# Side-chain recognition between a minibinder and hemerythrin

The target is a bacterial hemerythrin.

Target sequence: MKPTDQLKKEHEAILLLLRVLDKVAARLEAGERVDATDLDRMLEFIRIFADRCHHGKEETFLFPALEEAGMPREGGPVGVMLQEHDQGRRYVEALSKAVAGYQADDPEAAASFAASARSYIQHLTQHIEKENHILFPMADRFLSDGKQKALLNAFDRIEEEVVGKGKHEEFHLLLDHLSEVYLK

Starting minibinder: MTSKEFLEISFEEFEEIYKQGKAFDLFEELRAATDDPRERGRILRLFFRFLVDVRQYLKRKGLL

Backbone model:
């Protein structure tokens, strides 16, 4: 298994959550109530699984390895991905505020959530597309077999430190729950 | 293709290379043939931009 194969697998989980997020946004726009616990747990998945772990692997290990191997940061693929990670974080901040507003019965919270969700979904879907079909194939050809093995070892350590076995199972169960509730 | 030729490439030429499944073979050829770090950087930036643009174009056309 290549380090990019692991990251692509994680993208599948993130894309599933984005499908849920889209359905939740549509329900809120229609005036339907959504369980606030589901909203909080979706934010937790985004912050821990998608950002601290997944983007952490990329920013801490993959991107520096590509730069060390000669891939330019500024004006090149790494710089574009880093900028997109930062923009994604700004969308998550907007989502977080909308969830708080929804829980406080702010009359604009449903519209704010839907707008922020759509921006985040569009942004992250396009970002994942660039990584899966452009950056990762470049990385596979740019990095030696030895470097790729070192990345896998580093990824395993960050998985244990950031997420751990208990949280991994929790997120798996969460995706199953959300899919059953929102994607049926 | 030489590095100089690639830096002058048109969108249409790159699209054809991509459709033939040869874009990443070209990437490896150009990376290996270029010994100037500045020129290599220009090649990598252009290659990334063309891939993004070609994939977006083909998706809009329903071909991906």
């Amino acid at each position: 298994m290549k380090p990019t194969d692991q990251l692509k697998k994680e993208h599948e989980a993130i894309l599933l959550l984005l499908r849920v997020l889209d359905k939740v946004a549509a329900r809120l726009e229609a005036g339907e109530r959504v369980d606030a616990t589901d909203l909080d747990r979706m934010l937790e998945f985004i912050r821990i699984f998608a950002d601290r772990c997944h983007h952490g692997k990329e920013e801490t290990f993959l991107f520096p390895a590509l730069e060390e191997a000669g891939m330019p940061r500024e004006g090149g693929p790494v710089g574009v991905m880093l900028q997109e990670h930062d923009q994604g974080r700004r969308y998550v901040e907007a989502l977080s505020k909308a969830v708080a507003g929804y829980q406080a019965d702010d009359p604009e919270a449903a519209a704010s959530f839907a707008a922020s969700a759509r921006s985040y979904i569009q942004h992250l879907t396009q970002h994942i597309e660039k990584e899966n079909h452009i950056l990762f194939p470049m990385a596979d050809r740019f990095l030696s077999d030895g470097k790729q093995k070192a990345l896998l070892n580093a990824f395993d350590r960050i998985e244990e430190e950031v997420v751990g076995k208990g949280k991994h199972e929790e997120f798996h169960l969460l995706l199953d729950h959300l899919s059953e509730v929102y994607l049926k | 293709m030489t590095s100089k030729e690639f830096l002058e490439i048109s969108f249409e030429e790159f699209e054809e290379i991509y459709k033939q499944g040869k874009a990443f073979d070209l990437f490896e050829e150009l990376r290996a043939a270029t010994d100037d770090p500045r020129e290599r950087g220009r090649i990598l930036r252009l290659f990334f931009r063309f891939l993004v643009d070609v994939r977006q174009y083909l998706k809009r056309k329903g071909l991906l």

All structures and binding effects described here are computed predictions, not experimental measurements.

## The binder's aromatic side chains and their neighbors

The first variant makes the change Phe48→Gly in the binder's fourth helix, where the phenyl ring rests against target Pro77, Val80, Ile134 and Met138. Compared with the starting design, it produces far looser predicted binding. No reliable bound arrangement emerges, probably because glycine leaves a hydrophobic patch uncovered and may also loosen the helix. The starting design remains the incumbent, the best design so far, on which each new variant is built.

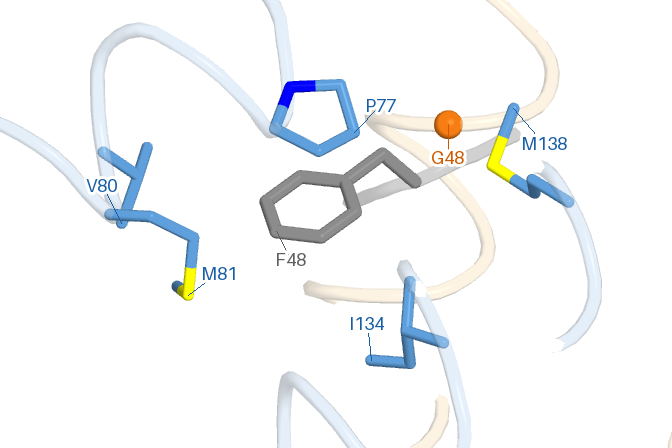
Phe48→Gly, with the old side chain in gray, the new residue in orange, and target Pro77, Val80, Met81, Ile134 and Met138 in blue. Dashes in these pictures mark polar contacts in a single prediction; the text follows the consensus of the predictions, so the two can differ.

Phe48→Ala + Arg55→Pro replaces the same ring along with an arginine that forms a salt bridge to target Glu129 and lies against His133 and Ile134. Per the model, the pair probably lowers affinity sharply. The binder cannot be placed with confidence. Lost ring packing and a proline within the helix are both plausible causes.

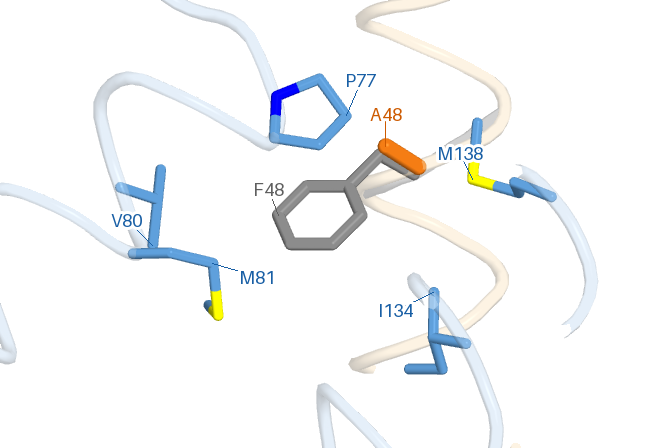
Phe48→Ala, overlaid on the incumbent's pose, near target Pro77, Val80, Ile134 and Met138.

Phe27→Tyr adds a hydroxyl to a ring in the binder's third helix that touches target Met138, Arg141 and Phe142. The predicted effect is strongly unfavorable. There is no dependable pose to inspect, but the hydroxyl may be crowded or buried without a hydrogen-bond partner.

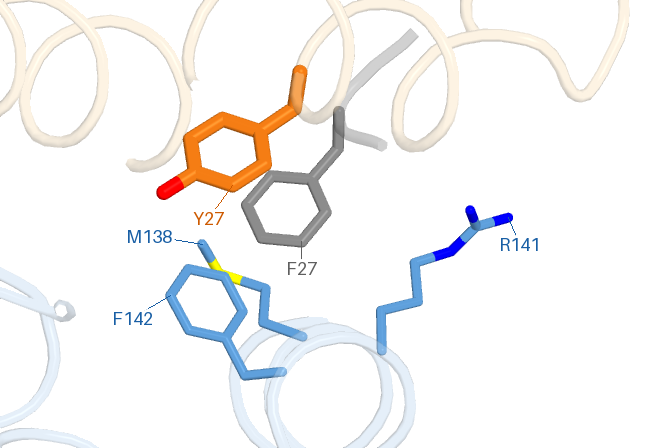
Phe27→Tyr beside target Met138, Arg141 and Phe142.

Phe24→Trp + Arg55→Asn enlarges a third-helix ring that meets target Pro137, Met138 and Arg141, and shortens the partner of target Glu129. According to the structural model, the combination greatly decreases binding. The pose becomes uncertain. The indole may be too bulky, or asparagine too short to replace the arginine's contacts.

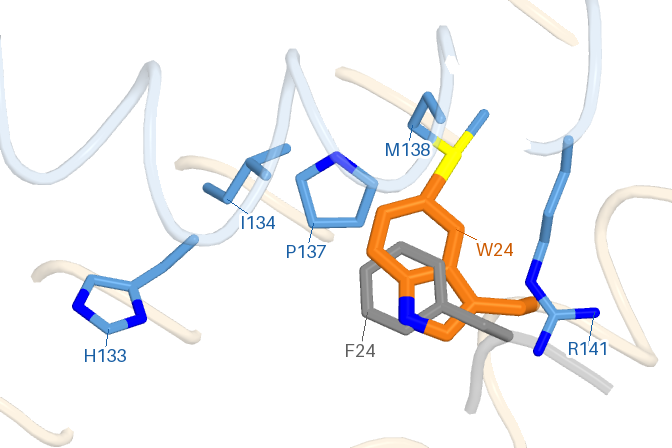
Phe24→Trp among target His133, Ile134, Pro137, Met138 and Arg141.

Val52→Lys alters a fourth-helix residue that sits against target Lys130 and Ile134. Relative to the incumbent, it gives much looser modelled binding. No convincing complex results, perhaps because the new positive charge falls between another lysine and a nonpolar side chain.

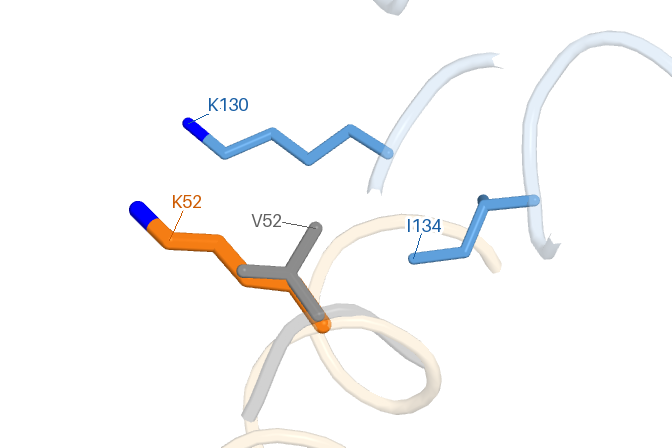
Val52→Lys, overlaid on the incumbent's pose, with target Lys130 and Ile134.

Phe24→Trp + Arg55→Phe again enlarges the ring beside target Pro137, now with an aromatic residue replacing the arginine that pairs with target Glu129. The model indicates that affinity probably falls steeply. The binding geometry is again unresolved. Suspicion falls on tryptophan, common to both pairings, although each also removes binder Arg55.

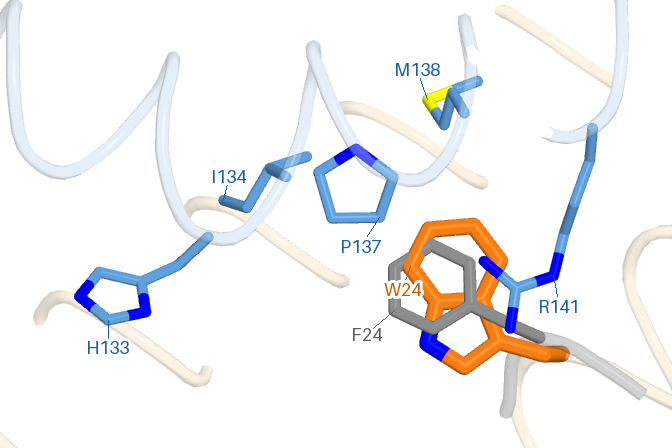
Phe24→Trp with target Pro137, Met138 and Arg141 nearby.

Phe48→Ile puts a branched aliphatic group in place of the ring spanning target Pro77, Val80, Ile134 and Met138. The computed effect is highly unfavorable. Isoleucine reaches only Pro77 and Met138. Elsewhere, binder Asp25 gains a salt bridge to target Arg141, while binder Phe27, Leu44 and Arg45 lose their packing against target Arg141, Phe142 and Pro72, respectively. Hydrophobicity alone appears insufficient here, and the ring's breadth may help seat the neighboring side chains. The starting design is still the incumbent.

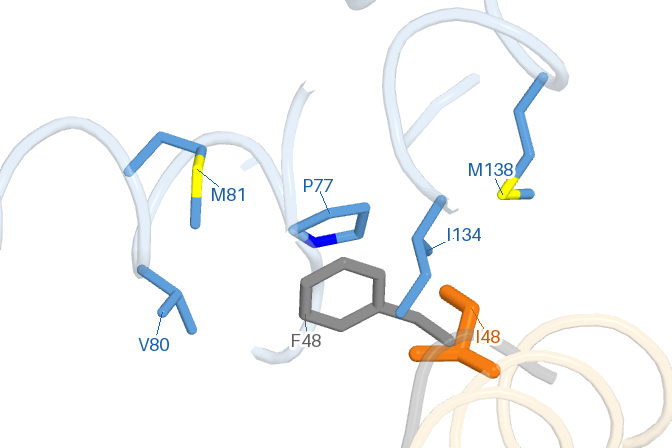
Phe48→Ile facing target Pro77, Val80, Met81, Ile134 and Met138.

## Around target Arg141 and Ile134

Glu28→Asp shortens a third-helix side chain that both lies against target Arg141 and forms a salt bridge with it. According to the structural model, this increases binding. Aspartate keeps the salt bridge but gives up the packing. The contacts alone do not explain the gain, though a shorter side chain may sacrifice less freedom in forming the same ion pair. This variant becomes the incumbent.

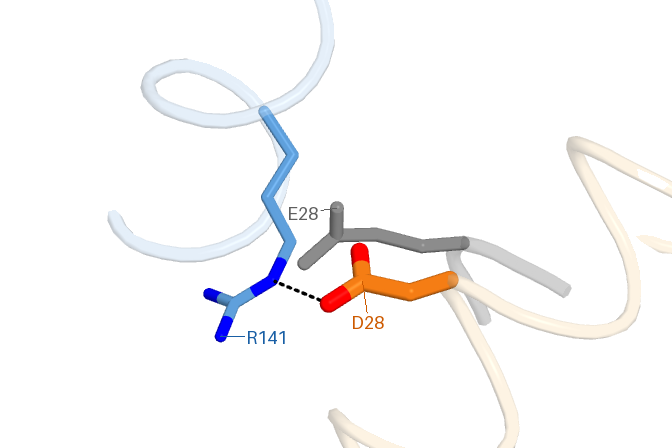
Glu28→Asp opposite target Arg141.

Arg31→Thr + Phe48→Val alters both contact helices. In the incumbent, binder Arg31 hydrogen-bonds to the backbone of target Arg141 and touches Phe142, while binder Phe48 covers target Pro77, Val80 and Ile134. The pair produces far looser predicted binding and is set aside. Thr31 makes no persistent contact, and Val48 meets only target Pro77 and Met138. Valine seems to share isoleucine's limited reach, but the lost arginine may also contribute.

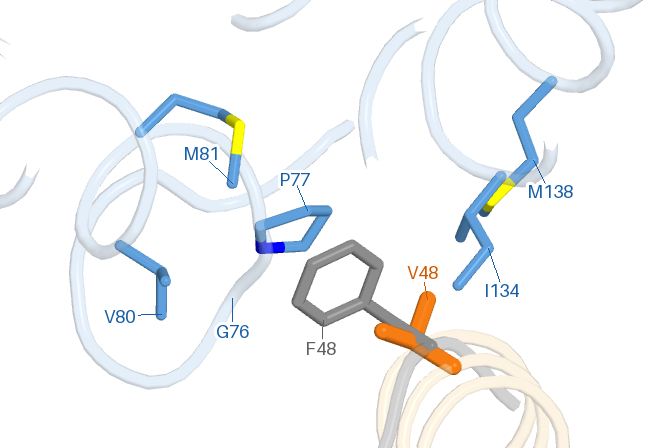
Phe48→Val near target Pro77, Val80, Ile134 and Met138.

Asp35→Ser + Leu51→Met changes a loop residue with no lasting target contact and a fourth-helix residue that touches target Ile134. Per the model, the pair probably boosts affinity. Ser35 also lacks a lasting contact, and Met51 still meets Ile134, so the contacts offer no clear explanation. Flexible methionine might fit more comfortably, or serine might suit the loop. Neither can be credited separately, and both are carried forward.

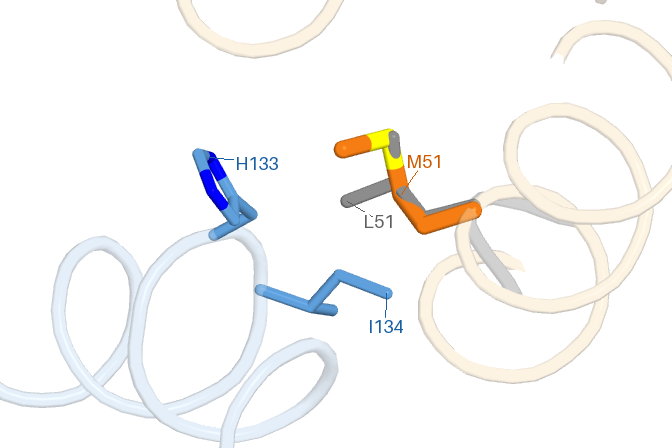
Leu51→Met beside target His133 and Ile134.

Phe24→Tyr + Arg55→Val adds a hydroxyl to the ring on target Pro137, Met138 and Arg141, and removes the arginine serving target Glu129, His133 and Ile134. The prediction is strongly unfavorable, so the incumbent stands. Tyr24 hydrogen-bonds to the backbone of target His133 and Ile134 and keeps Pro137 and Arg141, but loses Met138. Val55 merely grazes Ile134. The new hydrogen bonds apparently fail to offset the lost packing and salt bridge, although the two changes cannot be weighed separately.

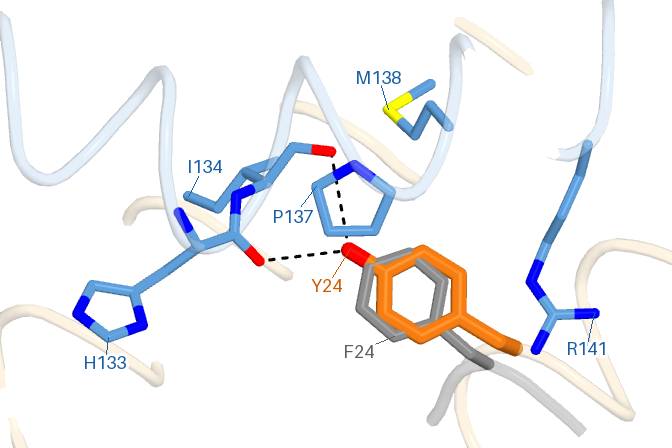
Phe24→Tyr among target His133, Ile134, Pro137, Met138 and Arg141.

## Beside target Pro72 and Pro77

Leu44→Ile + Phe48→Lys changes two residues a turn apart in the fourth helix. The leucine touches target Pro72 and Phe142, and the ring covers target Pro77, Val80 and Ile134. In the structural model, binding decreases greatly, and neither change is kept. No trustworthy pose is found. A charge on the hydrophobic patch is the likelier cause, given the other replacements of binder Phe48, but the effect of Ile44 is not isolated.

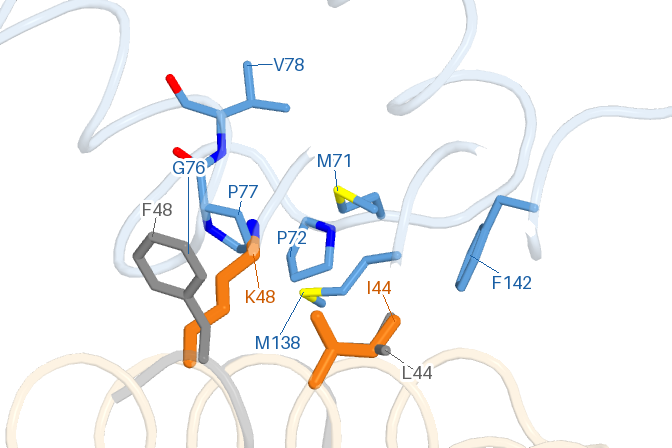
Leu44→Ile + Phe48→Lys, overlaid on the incumbent's pose, with target Pro72, Pro77, Met138 and Phe142.

Leu44→Thr places a smaller, partly polar residue where leucine meets target Pro72 and Phe142. Compared with the incumbent, it produces tighter predicted binding. Threonine keeps Pro72 and exchanges Phe142 for Pro77. Binder Asp28 gains packing against target Arg141 as binder Arg31 loses it, and binder Phe48 regains target Met138. A compact, β-branched side chain may let the surrounding groups settle more snugly. Thr44 joins the incumbent.

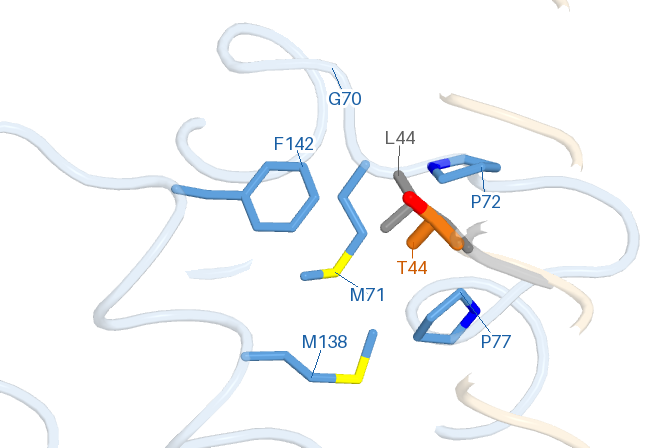
Leu44→Thr near target Pro72, Pro77, Met138 and Phe142.

Thr44→Val swaps a hydroxyl for a methyl group on the residue touching target Pro72 and Pro77. Per the model, affinity is probably about unchanged. Valine retains both prolines and adds target Phe142, suggesting that size and shape matter more here than the hydroxyl. The incumbent keeps threonine.

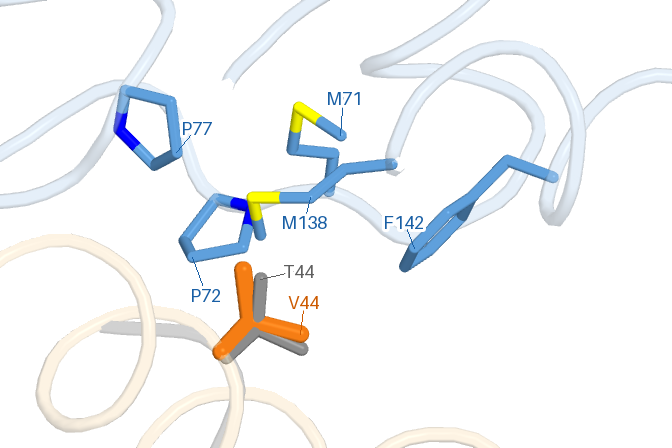
Thr44→Val with target Met71, Pro72, Pro77, Met138 and Phe142.

## Opposite target Glu129

Arg55→Met removes the charge from the side chain that pairs with target Glu129 and lies along His133 and Ile134. The computed result is no appreciable effect. Methionine rests against target Glu129, Lys130 and Ile134, so packing by a long, flexible side chain can apparently stand in for the salt bridge. Arginine is retained.

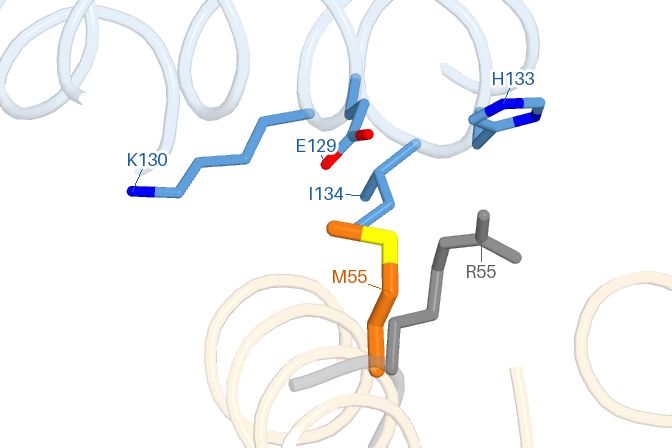
Arg55→Met beside target Glu129, Lys130, His133 and Ile134.

## The interface as a whole

The best design carries Glu28→Asp + Asp35→Ser + Leu44→Thr + Leu51→Met. Its interface is modelled with confidence, and its predicted binding is far better than that of the starting design.

Final sequence: MTSKEFLEISFEEFEEIYKQGKAFDLFDELRAATSDPRERGRITRLFFRFMVDVRQYLKRKGLL

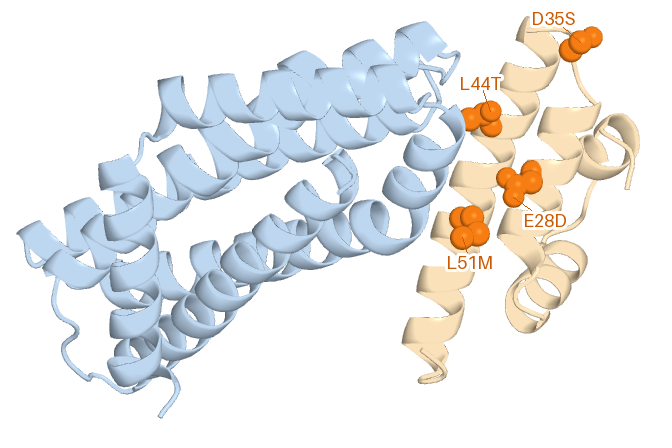
The final complex, with hemerythrin in pale blue, the binder in pale orange and the side chains that differ from the start as orange spheres.

The predictions favor a binder built around phenylalanines. Phe48 spans target Pro77, Val80, Ile134 and Met138, while Phe27 meets target Met138, Arg141 and Phe142. Phe24, beside target Pro137, also seems worth keeping, although it is only ever changed together with Arg55.

Around these rings, the model prefers aspartate at binder position 28 to pair with target Arg141, compact threonine or valine at 44 against the target's prolines, and long arginine or methionine at 55. Binder Met51 and Ser35 are favored as a pair, and valine suits position 52. Binder Arg31 and Arg45 supply hydrogen bonds to the backbone of target Arg141 and Glu74, and binder Phe47 covers target Met138, though none of these is varied alone.

The predictions argue against a smaller side chain at 48, a ring hydroxyl at 27 and lysine at 52. On the weaker evidence of paired changes, they also discourage lysine at 48, tryptophan or tyrosine at 24, and short, aromatic or helix-breaking residues at 55.